Side-chain swaps in a nanobody modelled against a Campylobacterota phosphomannomutase

The starting design was a 125-residue nanobody that sat with its CDR loops across a surface of helices and strands on a phosphomannomutase from Campylobacterota. Every structure and binding outcome described here is a computed prediction, with no affinity measurement behind it. Residues are numbered sequentially along each chain, not by an antibody scheme.

Target sequence, possibly a single domain of the protein: MKSFKIKDRIFKLSDIKRFYTAVVIKSGYGDEVTEISFKWFDSEGKGRVEPIGFGIFIITKDEHKYQFLFNTREELDEQMGLIHLEINHP

Starting nanobody: QVQLVETGGGLVQAGGSLRLSCAASGRTSRIFLLAWFRQAPGTEREFVALINILGIPEYADSVKGRFVISRDNDKNMAYLQMNSLKSEDTAIYYCGASTENYDPDQRSADGYDYWGQGTQVTVSS

The two are predicted to dock like this:
Amino acid sequence: MKSFKIKDRIFKLSDIKRFYTAVVIKSGYGDEVTEISFKWFDSEGKGRVEPIGFGIFIITKDEHKYQFLFNTREELDEQMGLIHLEINHP
Amino acid sequence: QVQLVETGGGLVQAGGSLRLSCAASGRTSRIFLLAWFRQAPGTEREFVALINILGIPEYADSVKGRFVISRDNDKNMAYLQMNSLKSEDTAIYYCGASTENYDPDQRSADGYDYWGQGTQVTVSS
């Protein structure tokens, strides 16, 4: 049974429904935030919107959503690399 | 800088099975998503299945329960086992890969940076 760790939290692969990354920005509606693709951020949004952070998102089969925000893309990429190693290394 | 090559297409009778393979080469260490899309004449490219680096699959409703996607990270391969094939499954099947990050809409073709040339699947009665 494979599992991995992000910060202080351990996830079992069997419990995960969705796993994705996104850039978090303010939506322009008060304090509301929204998730956008990195492609959109780099093409349409960069220089026009301020990122709140770069996130890893996990939705478990019981429909709970977990968010892990990083200040930089480099920090996000580093965490993705660690996850990859953890799940592919016995 | 990733190349994708699909194999395994062909002619099969309805109710039959085929297994598609997608071989990745080049800078494969950061392939986070692998997916199959298909396109029939006169239609848009349609999502079929995806599998992330955790090995977690997602399927289009039209293939769920009939198709199984898998990946082998050591061999840089993705596979699509297609069972109980229907005439509606006739299409060119494309393998796609995302290497930067997983987009929130992982079922959109726009989220995939690299594509293979496609392999034809034809399901006859």

CDR2 made mostly hydrophobic contacts. Its Leu54 nestled among the target's Phe4, Leu13, Phe19 and Ile87, flanked by Ile53 on target His84 and Ile56 on target Ile16, while Glu58 formed a salt bridge with target Arg18. In CDR1, Phe32 lay against target Met80, and framework Asn73 hydrogen-bonded to target Asn88. CDR3 ran along the target's strands, where the backbones of Tyr102 and Pro104 bonded to target Thr21 and Arg18, respectively. The backbone of Asp110 bonded to target Lys39. Each design was made from, and compared with, the best so far, called the incumbent.

The design p.Ser29Val/p.Ile53Thr/p.Pro104Gly left predicted affinity essentially unchanged. Pro104 had rested on the target's Tyr20, Ala22, Ile36 and Ser37, and glycine kept neither this packing nor the backbone bond to target Arg18. Thr53 only grazed target His84 and Ile87, and Val29 lost the serine's faint contact with His84. Binder Asp103 left target Ser37, but Tyr102 gained packing on target Ala22 and Ser37, which may have compensated. The starting design remained the incumbent.

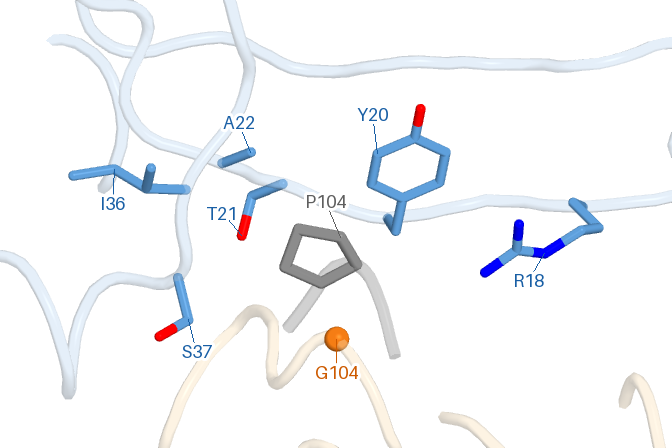
The p.Pro104Gly swap, with the old side chain in gray, the new one in orange and target residues, including Tyr20, Ala22, Ile36 and Ser37, in blue. Throughout, dashed lines are the polar contacts of just the one model drawn; some don't hold up in repeat predictions, and the text doesn't count them.

With p.Leu54Phe/p.Asn101Tyr/p.Asp105Asn, the nanobody was a poorer predicted binder and could not be placed reliably on the target. Leu54 had occupied the hydrophobic patch, Asn101 had brushed target Thr21 and Phe38, and Asp105 had held no lasting contact. Either new aromatic ring could have crowded the interface, but this design could not separate the swaps.

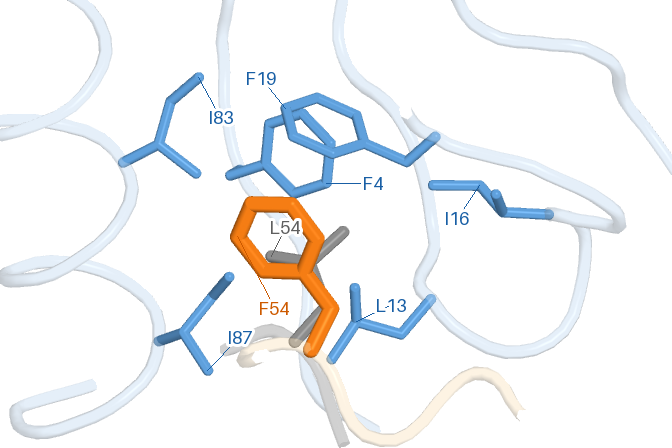
The p.Leu54Phe swap among target Phe4, Leu13, Phe19 and Ile87.

The combination p.Asn52Val/p.Ile56Val/p.Glu100Tyr underperformed in silico, and its position on the target was uncertain. Ile56 had leaned on target Ile16, whereas Asn52 and Glu100 had only skimmed target Phe19 and Arg73, respectively. Valine shortens the side chain at 56 and the other swaps remove an amide and a charge, but none could be singled out as the cause.

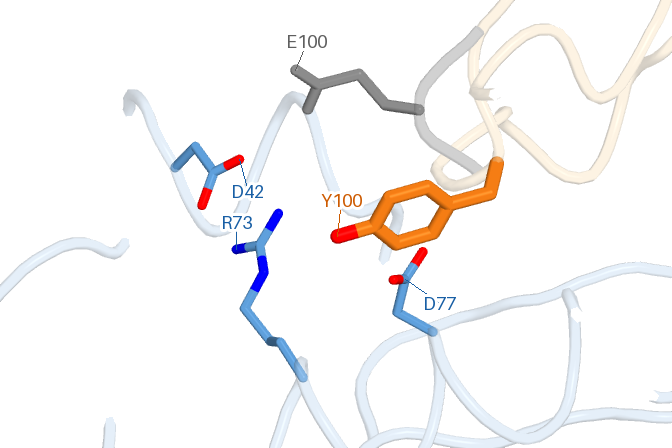
The p.Glu100Tyr swap near target Asp42, Arg73 and Asp77.

The swap p.Asp113Glu was about as likely to bind as the incumbent, by the model, and was not kept. Asp113 had made marginal contact with target Lys39, and the longer glutamate found no stable partner. Binder Asp103 also lost its packing on target Ser37. Neither contact seemed to contribute much in this pose.

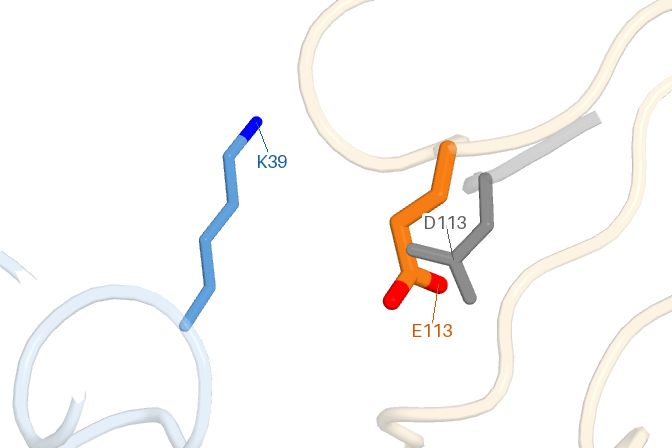
The p.Asp113Glu swap beside target Lys39.

For p.Arg30Ser, predicted affinity again stayed level, and the incumbent stood. Serine gave up the arginine's light contact with target Asp77 and Gly81. In CDR3, the backbone bond to target Thr21 passed from Tyr102 to Asn101, Tyr102 settled on target Ala22 and Ile36, and Asp103 left target Ser37. These gains and losses apparently balanced.

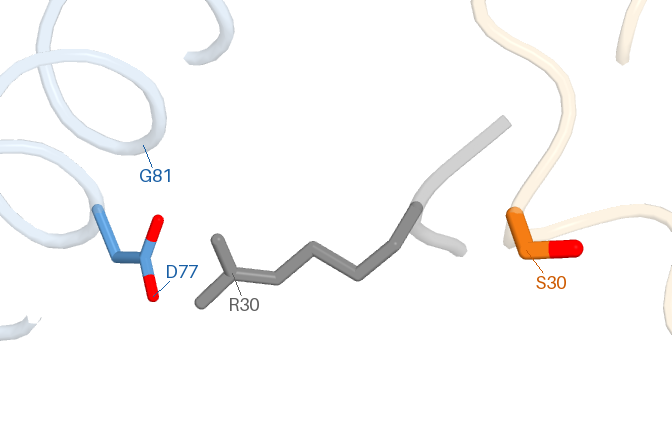
The p.Arg30Ser swap near target Asp77 and Gly81.

Predicted affinity was lower for p.Leu54Tyr, which yielded no trustworthy complex. The leucine had fitted among the target's Phe4, Leu13, Phe19 and Ile87. Tyrosine is larger, flatter and tipped with a hydroxyl. Taken with the earlier design containing phenylalanine here, the result suggested that the site had little room for a ring.

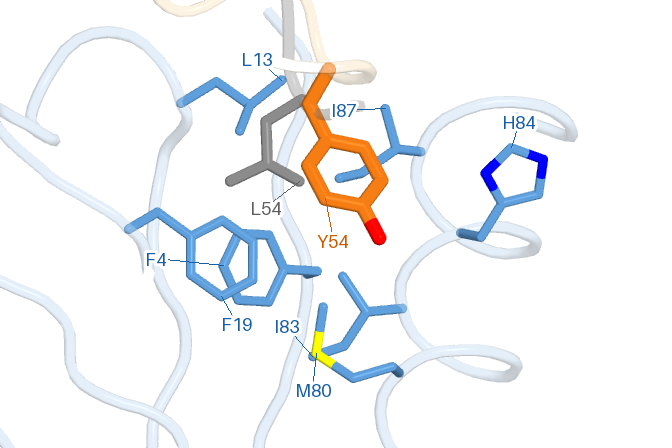
The p.Leu54Tyr swap with target Phe4, Leu13, Phe19 and Ile87.

The charge reversal p.Glu58Arg made the nanobody less likely to bind, by the model, and left its placement unresolved. Glu58 had been salt-bridged to target Arg18. An arginine would remove that attraction and bring two positive charges together, a plausible reason for the decline.

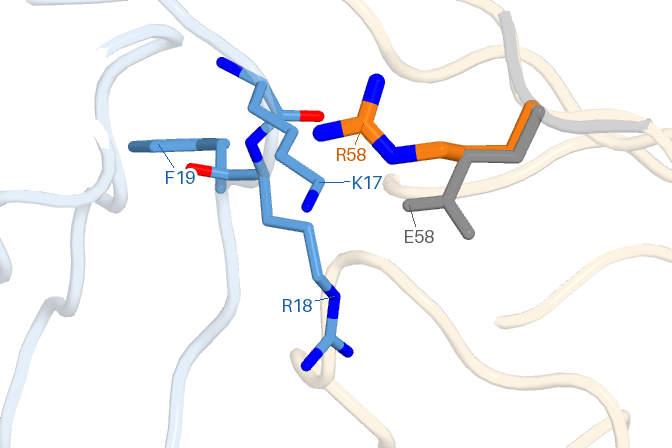
The p.Glu58Arg variant laid onto the earlier design's pose, with target Lys17, Arg18 and Phe19.

The design p.Ile56Phe underperformed in silico, without settling into a dependable pose. Ile56 had made a compact aliphatic contact with target Ile16. Phenylalanine is also hydrophobic, so its bulk or shape was the more likely difficulty.

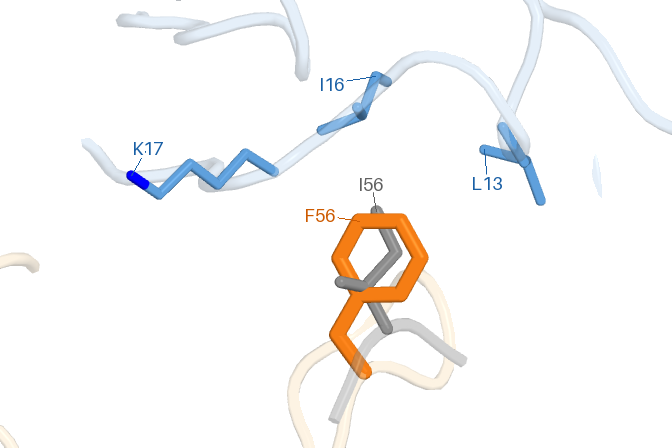
The p.Ile56Phe swap beside target Leu13, Ile16 and Lys17.

With p.Ile53Ser, predicted affinity was higher. Serine still packed against target His84, as isoleucine had, and added a hydrogen bond to it. A histidine ring can accept either kind of contact, and the new bond may have outweighed two losses elsewhere: the packing of Phe32 on target Met80 and the bond from binder Asn73 to target Asn88. This design became the incumbent.

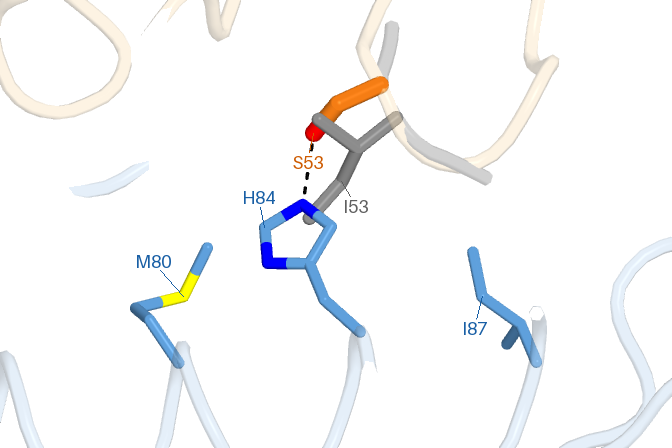
The p.Ile53Ser swap with target Met80, His84 and Ile87.

Built on the Ser53 design, p.Phe32Leu/p.Thr99Arg/p.Gln106Arg was a far better predicted binder. Leu32 packed on target Met80, which Phe32 had ceased to hold. Arg99, like the threonine before it, had no persistent contact. Arg106 lost the glutamine's hydrogen bond to the backbone of target Phe19 and lay near target Arg18, a seemingly unfavorable pairing of like charges. Meanwhile, the unchanged Glu100 gained packing on target Ser37 and Phe38 and a bond to the backbone of target Lys39. The restored helix contact and a better-seated CDR3 could both have helped, but no single swap could be credited. All three were carried forward.

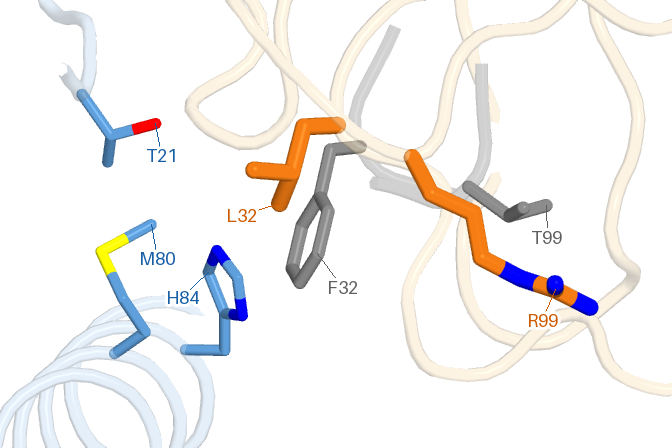
The p.Phe32Leu and p.Thr99Arg swaps with target Thr21, Met80 and His84.

Against this new incumbent, p.Glu58Asp had much lower predicted affinity. Glu58 was by then only just reaching target Arg18, and the shorter aspartate made no lasting contact. Binder Asp103 also lost its packing on that arginine. Because the charge was preserved, side-chain reach may have mattered, although such small contact changes did not fully explain so large a drop.

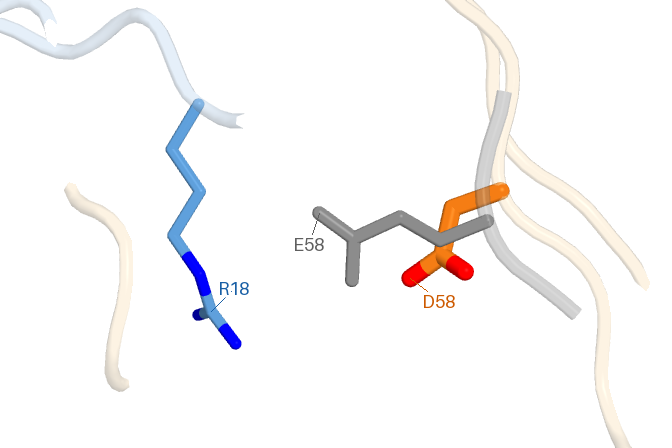
The p.Glu58Asp swap near target Arg18.

Made on its own, p.Leu54Phe underperformed severely in silico, and no convincing pose emerged. In the incumbent, Leu54 rested on target Phe4 and Phe19. With no accompanying swaps and no hydroxyl to blame, this result strengthened the inference that the patch suited a branched aliphatic side chain better than an aromatic one.

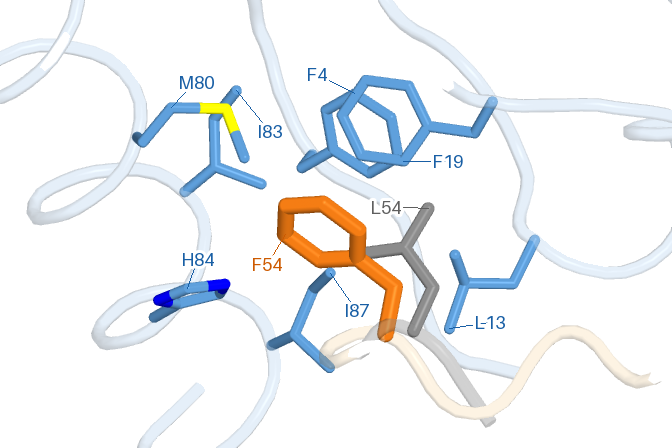
The p.Leu54Phe swap with target Phe4, Leu13, Phe19 and neighboring helix residues.

The reversion p.Ser53Ile outperformed the incumbent in silico and replaced it. Isoleucine gave up the hydrogen bond to target His84 but packed on both His84 and target Phe19. Binder Arg30 gained contact with target Asp77, Asn52 with Phe19, and Leu54 with target Ile16, while Asp103 traded packing on target Arg18 for a salt bridge. The preference at position 53 had thus reversed, perhaps because Leu32, Arg99 and Arg106 gave a pose in which isoleucine could also reach Phe19.

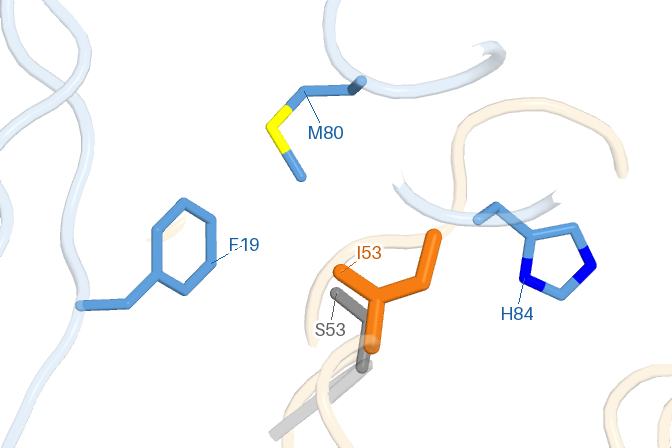
The p.Ser53Ile swap with target Phe19, Met80 and His84.

The design p.Ile56Leu was an equally good predicted binder. Leucine lay against target Ile16 just as isoleucine had, suggesting that an aliphatic side chain of this size sufficed with either branching pattern. Ile56 was retained.

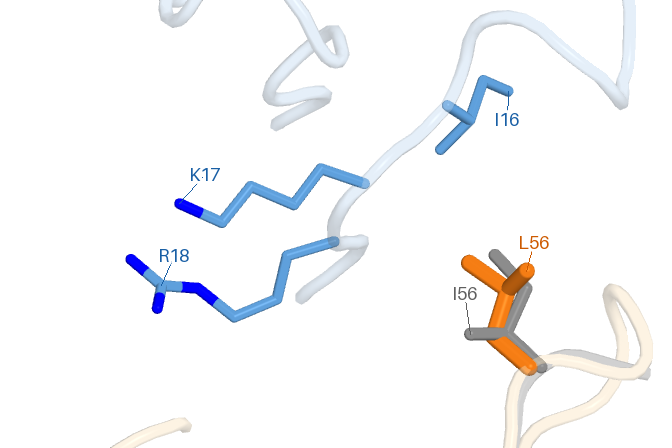
The p.Ile56Leu swap beside target Ile16, Lys17 and Arg18.

By the model, p.Asp103Ser was far less likely to bind, and its pose could not be established. Asp103 had paired with target Arg18 and packed on target Tyr20. Serine cannot form a salt bridge, and losing the carboxylate may also have left binder Arg106 and target Arg18 close together with less to offset their repulsion.

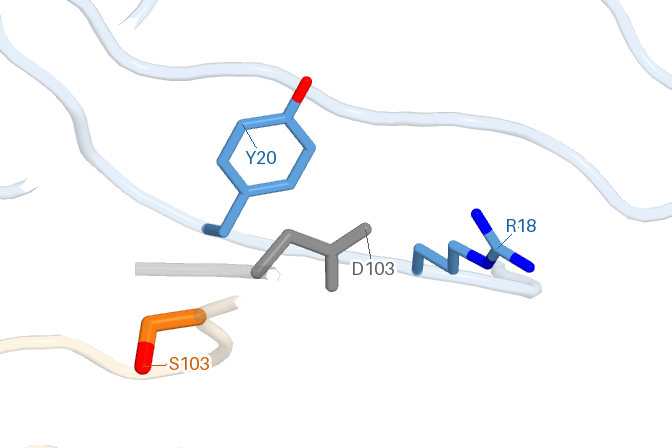
The p.Asp103Ser swap with target Arg18 and Tyr20.

Predicted affinity was much lower with p.Tyr102Thr. The tyrosine had covered the target's Ala22, Ile36 and Ser37 and hydrogen-bonded to the backbone of target Glu35, whereas threonine kept only the Ser37 contact. Binder Asn52 also left target Phe19, Glu100 left Ser37, and Arg99 lost a backbone bond to target Arg73. New packing of Leu54 on target Ile87 evidently did not compensate. The long ring and its hydroxyl appeared to help anchor CDR3.

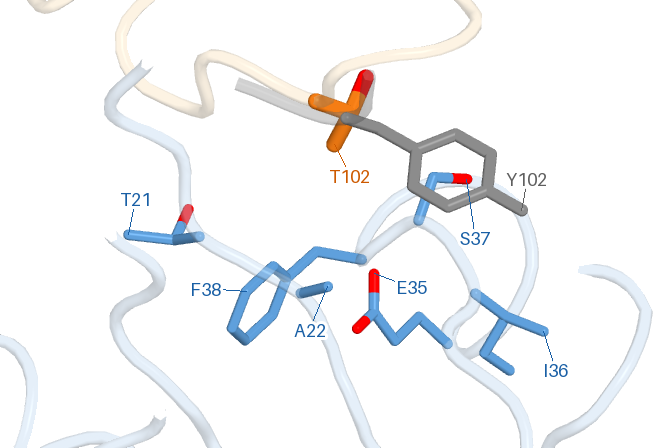
The p.Tyr102Thr swap with target Ala22, Glu35, Ile36 and Ser37.

The design p.Ile53Arg/p.Tyr102Arg/p.Asp113Asn was a far poorer predicted binder, with no reliable placement on the target. It put positive charges where Ile53 had met target Phe19 and His84 and where Tyr102 had covered target Ala22, Ile36 and Ser37. It also neutralized Asp113, which in the incumbent was salt-bridged to target Lys39. Any of these changes could have contributed.

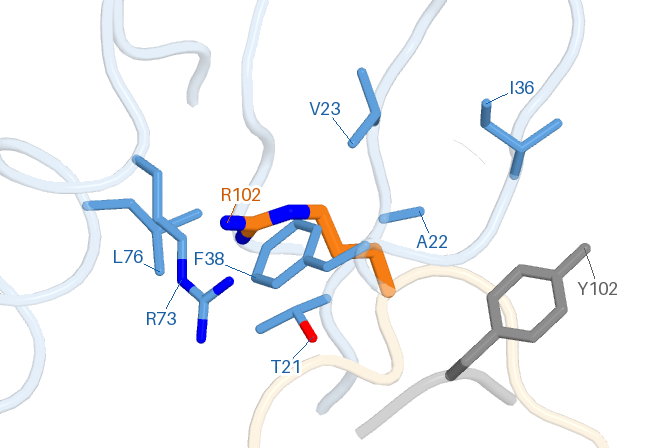
The p.Tyr102Arg variant laid onto the earlier design's pose, with target residues including Ala22, Ile36, Phe38 and Arg73.

The best design overall was the one produced by restoring Ile53, and it differed from the start only by p.Phe32Leu/p.Thr99Arg/p.Gln106Arg. Its predicted affinity was much higher than that of the starting nanobody, and its interface was modelled with confidence.

Final nanobody: QVQLVETGGGLVQAGGSLRLSCAASGRTSRILLLAWFRQAPGTEREFVALINILGIPEYADSVKGRFVISRDNDKNMAYLQMNSLKSEDTAIYYCGASRENYDPDRRSADGYDYWGQGTQVTVSS

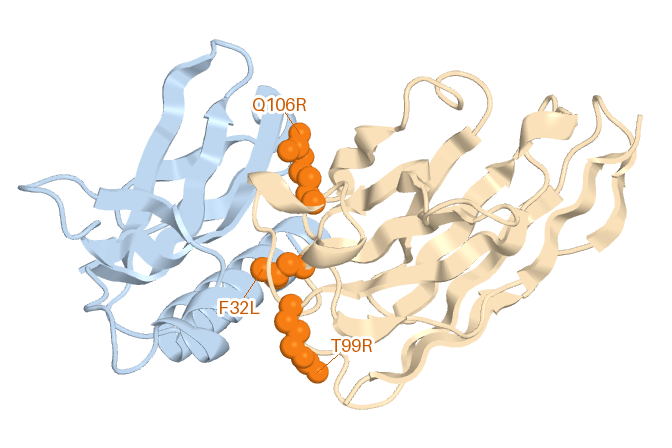
The whole final complex, with the target in pale blue, the binder in pale orange and side chains that differ from the start as orange spheres.

Against this target, the predictions favored a close aliphatic fit in CDR2: leucine at 54 for the patch formed by target Phe4, Leu13, Ile16 and Phe19, and isoleucine or leucine at 56 for Ile16. At 53, beside target His84, the choice depended on context, with serine preferred in the starting background and isoleucine in the final one. Leu32, on target Met80, was favored as a set with Arg99 and Arg106.

Along the target's strands, the predictions favored tyrosine at 102 to cover Ala22, Ile36 and Ser37, and acidic side chains near target Arg18, namely aspartate at 103 and glutamate at 58. Glu100 and Asn101 bonded to the target's backbone and Asp113 paired with target Lys39, although their individual value in the final design was not established. The changes to avoid, according to the model, were aromatic rings at 54 or 56, a shorter or positive side chain at 58, loss of the ring at 102 and loss of the charge at 103.